The target is a VapC family toxin from a type II toxin-antitoxin system of Paenibacillus.

Target sequence: MSRNKVVIDTNIWLYVVAGVPSAVRYLTQLLEQQETDMYYSAVTYIEIYSYSNLDNEKRRVFDQLLSIGKIVEVNEQISRVAADLRAARKKETDKNLKLADACVAATALIQSAVLITNDIDDFKNIEQLKCLNPIDPTELNG

Starting nanobody, numbered sequentially along its chain: QVQLVESGGGLVQAEGSLRLSCLVSGDNSNILIMGWYRQAPGKQREFVARIFGETLAFYADSVRGRFTISKDNSKKTLYLQMGSLQPEDTAVYYCRLLGRRSYWGQGTQVTVSS

Folding the sequences together gives this model.
Amino acid sequence: MSRNKVVIDTNIWLYVVAGVPSAVRYLTQLLEQQETDMYYSAVTYIEIYSYSNLDNEKRRVFDQLLSIGKIVEVNEQISRVAADLRAARKKETDKNLKLADACVAATALIQSAVLITNDIDDFKNIEQLKCLNPIDPTELNG
Amino acid sequence: QVQLVESGGGLVQAEGSLRLSCLVSGDNSNILIMGWYRQAPGKQREFVARIFGETLAFYADSVRGRFTISKDNSKKTLYLQMGSLQPEDTAVYYCRLLGRRSYWGQGTQVTVSS
Repeated sequence: MSRNKVVIDTNIWLYVVAGVPSAVRYLTQLLEQQETDMYYSAVTYIEIYSYSNLDNEKRRVFDQLLSIGKIVEVNEQISRVAADLRAARKKETDKNLKLADACVAATALIQSAVLITNDIDDFKNIEQLKCLNPIDPTELNG
Repeated sequence: QVQLVESGGGLVQAEGSLRLSCLVSGDNSNILIMGWYRQAPGKQREFVARIFGETLAFYADSVRGRFTISKDNSKKTLYLQMGSLQPEDTAVYYCRLLGRRSYWGQGTQVTVSS
């Protein structure tokens, strides 16, 4: 059985917990099809669990949610790719690719996965990186 | 391993009510969505209702307002309360759990006579 691969960015996990309909619908469709392996970077884990307002109930919700995917550590190979992505962005635009974004992009490239994110513009011009934004912007209220 | 046992099906008159139960045994720690599907003779299996996480319920348009999905974590049981039943609701009803893996029950027959 051939399986697709996705790396799910921090904002998508947060939108699912917030009940954003398009985020919930997207994740539900992946689970129903059972044709896709879901991954998230260790930096996504750090971002989610480092919120200062995370109480025990919300922690349990995130534990349940993240259990459907597989964490990917930032190993030497991913670190090298992330560093190259940051250097290229700085050289080409004189702007920084954020460290977390570089790790997430590198993870997607190494896993041959589609990056699922609401921040597609942040990953602009990264060669061979495929991105998909499942979010309906009218659902975010600003 | 996860095992699902449906119960509560049977024969009921139109406008009647039934409550279906799905008992979940085994390790369900990787399950995010619990739901009900149904299959009428000669038709494709279709979505009826689901719970995402603990409380977020969704319904097919054909059952909204008549059916209620709920769960009781202490009993490891998923319920489908079916009211205002019509002959078109006649089907085999299946419990489904979705997470890292997917599980189906064997089904329970619901027959609504006019």

All structures and outcomes here are computed predictions, with no experiment to confirm them.

## Round 1: S29F + R100K

Should S29F + R100K bind worse than the incumbent, which for now is the starting design?

Yes, it is predicted to bind worse. In the binder's CDR3, R100 hydrogen bonds to the backbone of target S67 and G69, whereas lysine, with a smaller charged tip, only grazes S67 and I68. In CDR1, S29 brushes target S67, but F29 finds no lasting contact. Binder L32 and I33 also lose their packing on target L31. Neither mutation is kept.

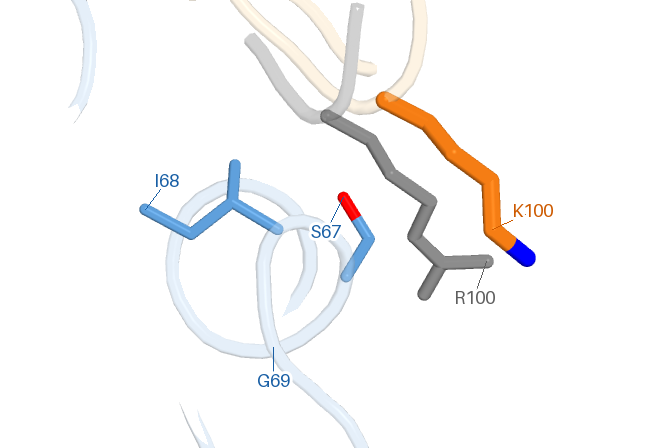
R100K beside target S67, I68 and G69, with the old side chain gray, the new one orange and target residues blue. In every panel, a dashed line is a polar contact in that particular model; only those that persist from model to model count as bonds in the text.

## Round 2: E54D + R100K

Does E54D + R100K sacrifice predicted binding strength?

Yes, it does. In CDR2, the shorter D54 gives up the faint contact E54 makes with target Q64. K100 rests on target I68 but again lacks arginine's hydrogen bonds, and the backbone of binder I31 loses its bond to target Q64. Either mutation could be responsible, and the incumbent stays.

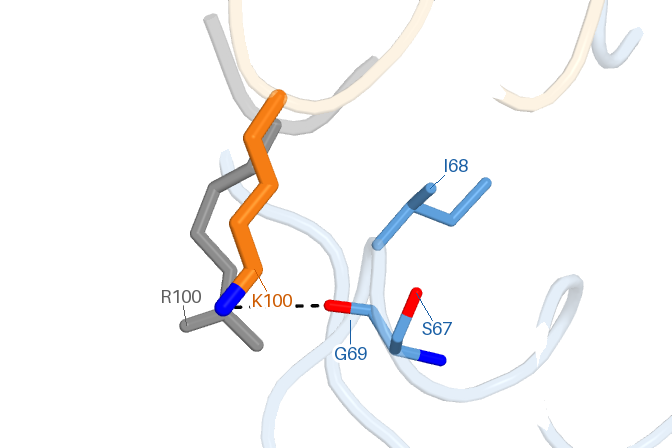
R100K with target S67, I68 and G69.

## Round 3: F52R + L98F

How does F52R + L98F stack up against the incumbent on predicted binding?

Far behind it, with no reliable placement on the target. In the incumbent, F52 in CDR2 lies on the hydrophobic patch of target V16, V24 and L27, and L98 in CDR3 sits against target L31 and E32. A charge probably suits that patch poorly, and a ring may crowd the leucine's site. Both mutations are dropped.

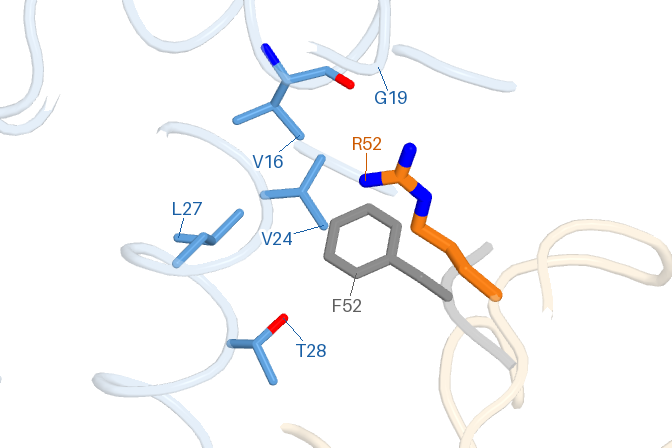
F52R laid onto the earlier design's pose, with target V16, G19, V24, L27 and T28.

## Round 4: L56V + R100L

Is L56V + R100L expected to bind better or worse than the incumbent?

Worse. L56 in CDR2 covers target V24, while the shorter valine only skims target G19. The side chain of L100 cannot hydrogen bond and merely brushes target Q34 and I68. Binder F52 also slips off target L27, and binder L32 and I33 off target L31. The thinner hydrophobic packing may contribute to the drop, and the incumbent stands.

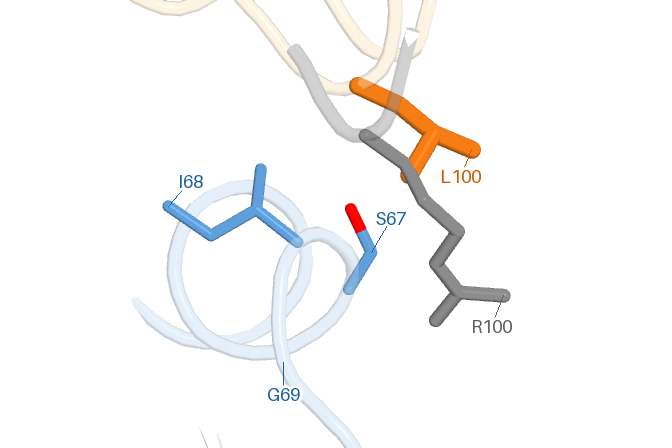
R100L near target S67, I68 and G69.

## Round 5: N30S + E54D + S102G

Does N30S + E54D + S102G bind more tightly than the incumbent in the prediction?

No, less tightly. This time D54 forms a salt bridge with target R60, but binder R50 loses its own to target E32. S30 in CDR1 gives up light contacts with target S67 and I68, and G102 in CDR3 has no side chain to rest on target Q34. The new charge pair apparently cannot offset the losses, and nothing is carried forward.

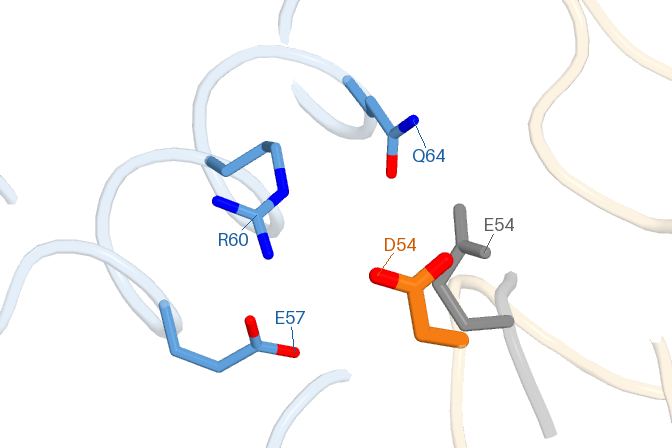
E54D among target E57, R60 and Q64.

## Round 6: R100K + S102N

Should R100K + S102N bind worse than the incumbent?

No, it is predicted to bind better, and it becomes the incumbent. Like serine, N102 leans on target Q34, but its longer amide side chain also hydrogen bonds to the backbone of target L31. Binder R96 gains a salt bridge to target E32 as R50 loses one. K100 still makes only glancing contacts, so asparagine is the likelier source of the gain, though it is not tested alone. Arginine's hydrogen bonds at position 100 appear dispensable here.

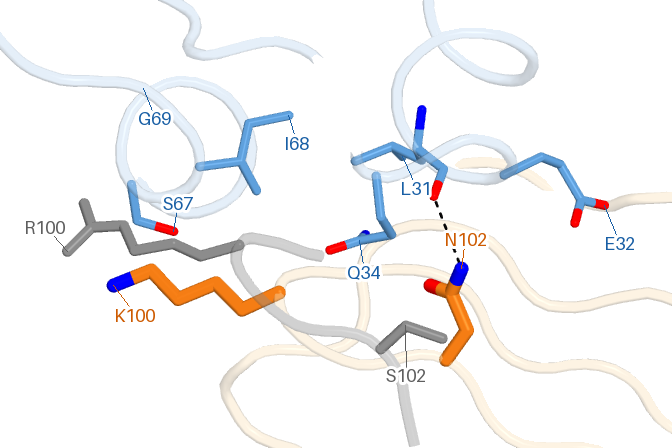
R100K + S102N with target L31, E32, Q34, S67, I68 and G69.

## Round 7: S29R + G53L

Does S29R + G53L cost any predicted binding strength?

No, strength improves, and both mutations are kept. L53 puts a hydrophobic side chain within light reach of target V61 and Q64, where glycine makes no steady contact. R29 grazes target Q64, as serine does, and also S67. These touches explain little, but the surrounding interface recovers: binder L32 returns to target L31, F52 to target V24, and R50 to its salt bridge with target E32. The pair may help the loops settle.

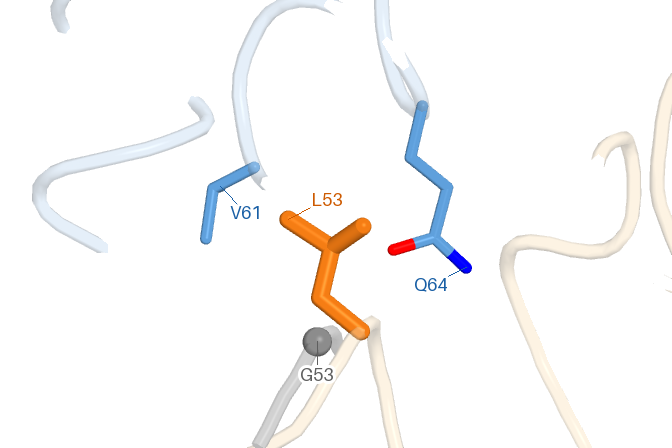
G53L beside target V61 and Q64.

## Round 8: R29F + I33A

Where does R29F + I33A stand against the incumbent on modelled binding?

Ahead of it, so this variant takes over. Where arginine only brushes the target, F29 lies against target D63, Q64 and S67, and its backbone hydrogen bonds to Q64. A flat ring can pack along a helix even where the residues are polar. Meanwhile, A33 gives up isoleucine's packing on target T28 and L31. Since F29 finds no such site in round 1, its fit probably depends on other mutations, perhaps including the smaller residue at 33.

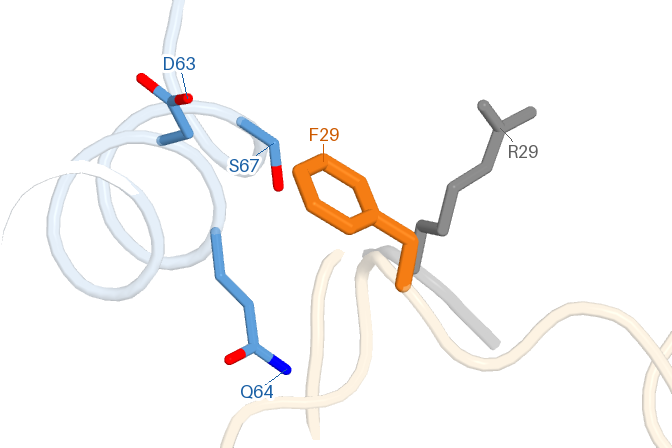
R29F against target D63, Q64 and S67.

## Round 9: K100S + N102K

Is K100S + N102K predicted to bind better or worse than the incumbent?

Much worse, and no dependable complex emerges. The incumbent's K100 has only faint contacts, whereas N102 hydrogen bonds to target Q34 and the backbone of target L31. Lysine is longer than asparagine and cannot accept a hydrogen bond, which makes position 102 the stronger suspect. Both mutations are discarded.

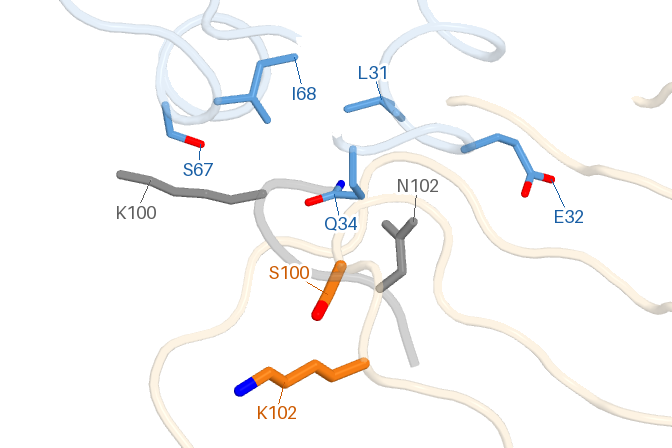
K100S + N102K laid onto the earlier design's pose, with target L31, E32, Q34, S67 and I68.

## Round 10: F58I + G99P

Is F58I + G99P computed to bind more tightly than the incumbent?

No, far less tightly, and its position on the target is uncertain. In the incumbent, F58 in CDR2 rests on target V24, and the backbone of G99 in CDR3 hydrogen bonds to target Q34. Isoleucine remains hydrophobic, but proline removes the backbone NH and restricts the loop's shape, so it is plausibly the more disruptive change. The incumbent remains.

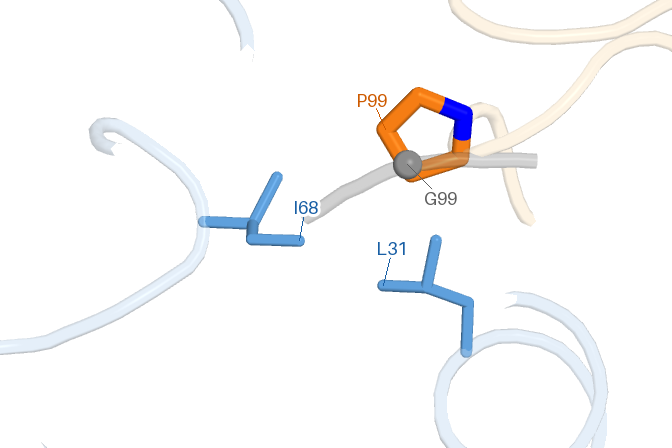
G99P near target L31 and I68.

## Round 11: F29L + L32M

Should we expect F29L + L32M to bind worse than the incumbent?

Yes, far worse by the prediction, and it is set aside. L29 loses the ring's packing on target D63, Q64 and S67, along with the backbone bond to Q64. Also in CDR1, M32 reaches the same target residues as leucine: L31, Q64, L65 and I68. Flexible methionine might fill that site less well, but the contacts do not settle why the drop is so large.

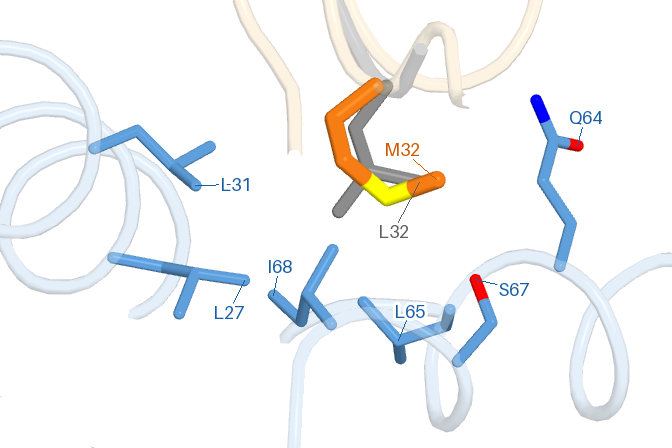
L32M among target L27, L31, Q64, L65, S67 and I68.

## Round 12: N28T + F29S

Does N28T + F29S sacrifice predicted binding strength?

No, strength is about the same, and the incumbent stays. Binder T28 loses asparagine's faint touch on target Q64, and S29 trades all of the ring's contacts for a brush with target S67. The contacts do not explain the tie. It shows that F29 is not always needed, and suggests that losing the ring is not the whole story in round 11.

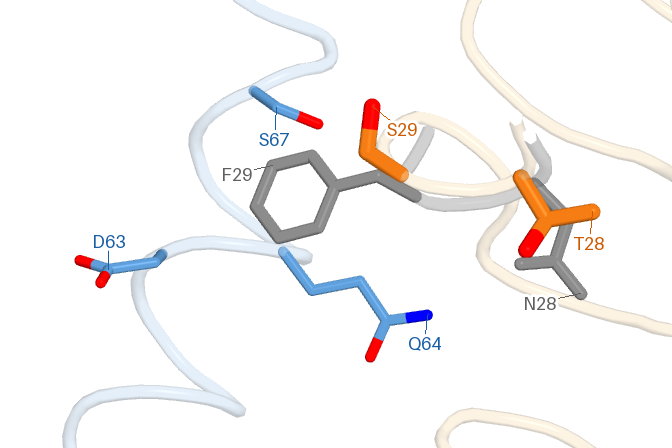
N28T + F29S with target D63, Q64 and S67.

## Round 13: N30D + L98F + G99R

How does N30D + L98F + G99R compare with the incumbent on predicted binding?

It falls far behind, without a trustworthy pose, and is dropped. In the incumbent, N30 hydrogen bonds to target S67, L98 sits on target L31 and E32, and the G99 backbone bonds to target Q34. Aspartate adds a charge in CDR1, while the other mutations add bulk where CDR3 runs close to the target. Crowding is plausible, but no single mutation can be blamed.

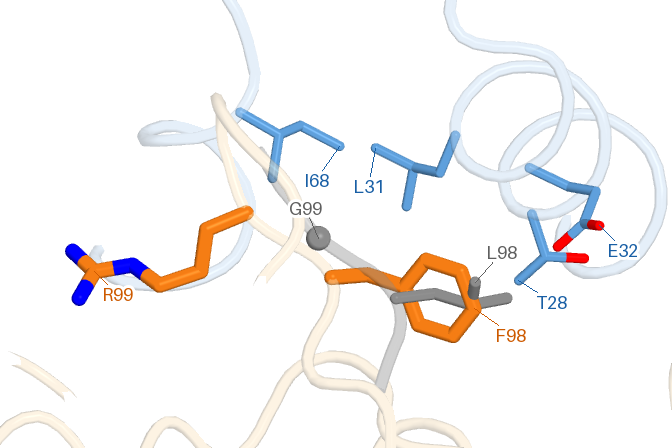
L98F + G99R near target T28, L31, E32 and I68.

## Round 14: N28V + E54P + F58I

Is N28V + E54P + F58I expected to bind better or worse than the incumbent?

Better, and all three mutations are carried forward. E54 only grazes target Q64, whereas P54 sets its nonpolar ring against target V61, and neighbouring L53 now packs on target Q64. Proline may also steady CDR2. V28 stays as peripheral as asparagine, and I58 has less contact with target V24 than phenylalanine does. The gain cannot be assigned to one mutation, but F58I is tolerated here, which points further toward G99P in round 10.

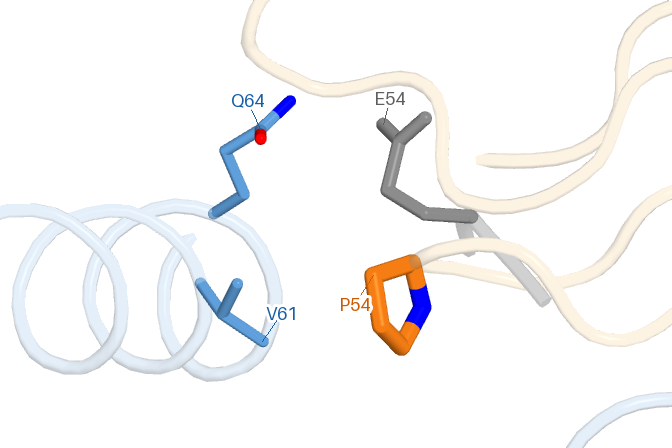
E54P beside target V61 and Q64.

## Round 15: F29S + N102G

Does F29S + N102G hold the target more tightly than the incumbent in the prediction?

No, less tightly, so it is not kept. S29 only skims target Q64 and S67, losing the ring's packing and the backbone bond. G102 loses asparagine's hydrogen bonds to target L31 and Q34. Because F29S is part of a tie in round 12, losing N102 seems the likelier cause, though the surrounding sequence differs.

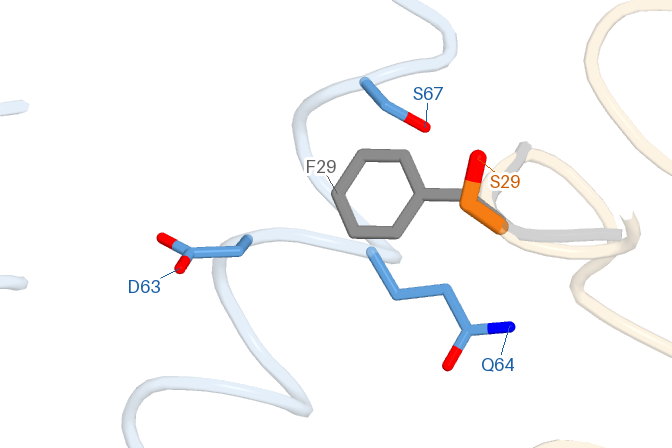
F29S with target D63, Q64 and S67.

## Round 16: F52Y + L98K

Should F52Y + L98K bind worse than the incumbent?

Yes, it is predicted to be far worse, with no convincing binding pose. Tyrosine brings a hydroxyl to the site where F52 covers target V16 and V24. Lysine could in principle pair with target E32, but it removes the branched side chain that packs on target L31. Both mutations add polarity to hydrophobic contacts, a plausible cause, and both are rejected.

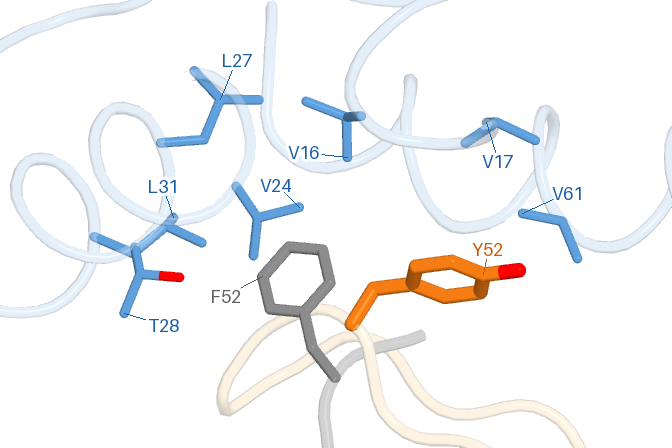
F52Y among target V16, V17, V24, L27, T28, L31 and V61.

## Round 17: L98V + G99K

Does L98V + G99K give up predicted binding strength?

Yes, a great deal, and the binder cannot be placed with confidence. Valine may be too short to match the packing of L98 on target L31 and E32. Lysine may disturb the backbone shape that lets G99 hydrogen bond to target Q34. The incumbent is unchanged.

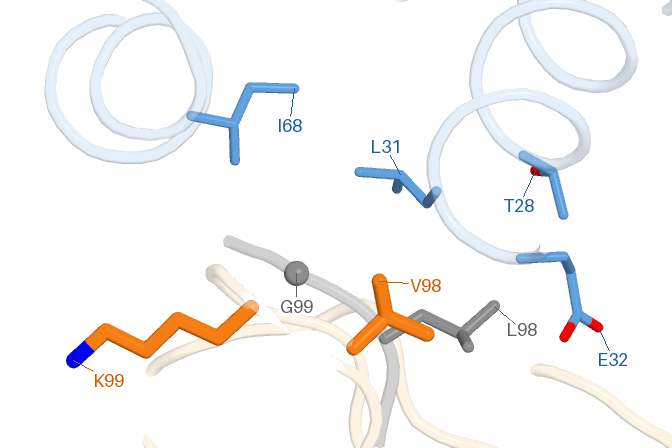
L98V + G99K laid onto the earlier design's pose, with target T28, L31, E32 and I68.

## What does this target want from a binder?

The best design comes from round 14. It has a confidently modelled interface and is predicted to bind far better than the start, from which it differs by N28V + S29F + I33A + G53L + E54P + F58I + R100K + S102N.

Final sequence: QVQLVESGGGLVQAEGSLRLSCLVSGDVFNILAMGWYRQAPGKQREFVARIFLPTLAIYADSVRGRFTISKDNSKKTLYLQMGSLQPEDTAVYYCRLLGKRNYWGQGTQVTVSS

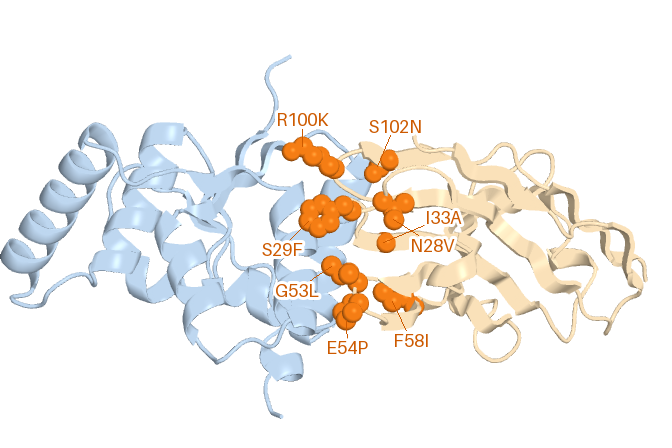
The whole final complex, with the target pale blue, the binder pale orange and side chains that differ from the start as orange spheres.

The predictions favor nonpolar side chains over the target's helices: binder L32 on target L31, L65 and I68, F52 on target V16 and V24, L56 on target V24, and L98 on target L31 and E32. Binder L53 and P54 extend this cover to target V61. F29 packs along target D63, Q64 and S67, though its value depends on context.

Polar partners complete the modelled interface. Target E32 takes salt bridges from binder R50 and R96 and a hydrogen bond from framework Y37, while target S67 bonds to binder N30. The predictions favor glycine at 99, whose backbone bonds to target Q34, and asparagine at 102, which reaches both Q34 and the backbone of target L31.

They argue against adding polarity at binder position 52 or replacing L32, L98, G99 or N102. Every variant that changes F52, L32, L98 or G99 ranks far worse, though always with another mutation present. Binder positions 28, 33, 58 and 100 contribute little direct contact in the final design and appear more open to change.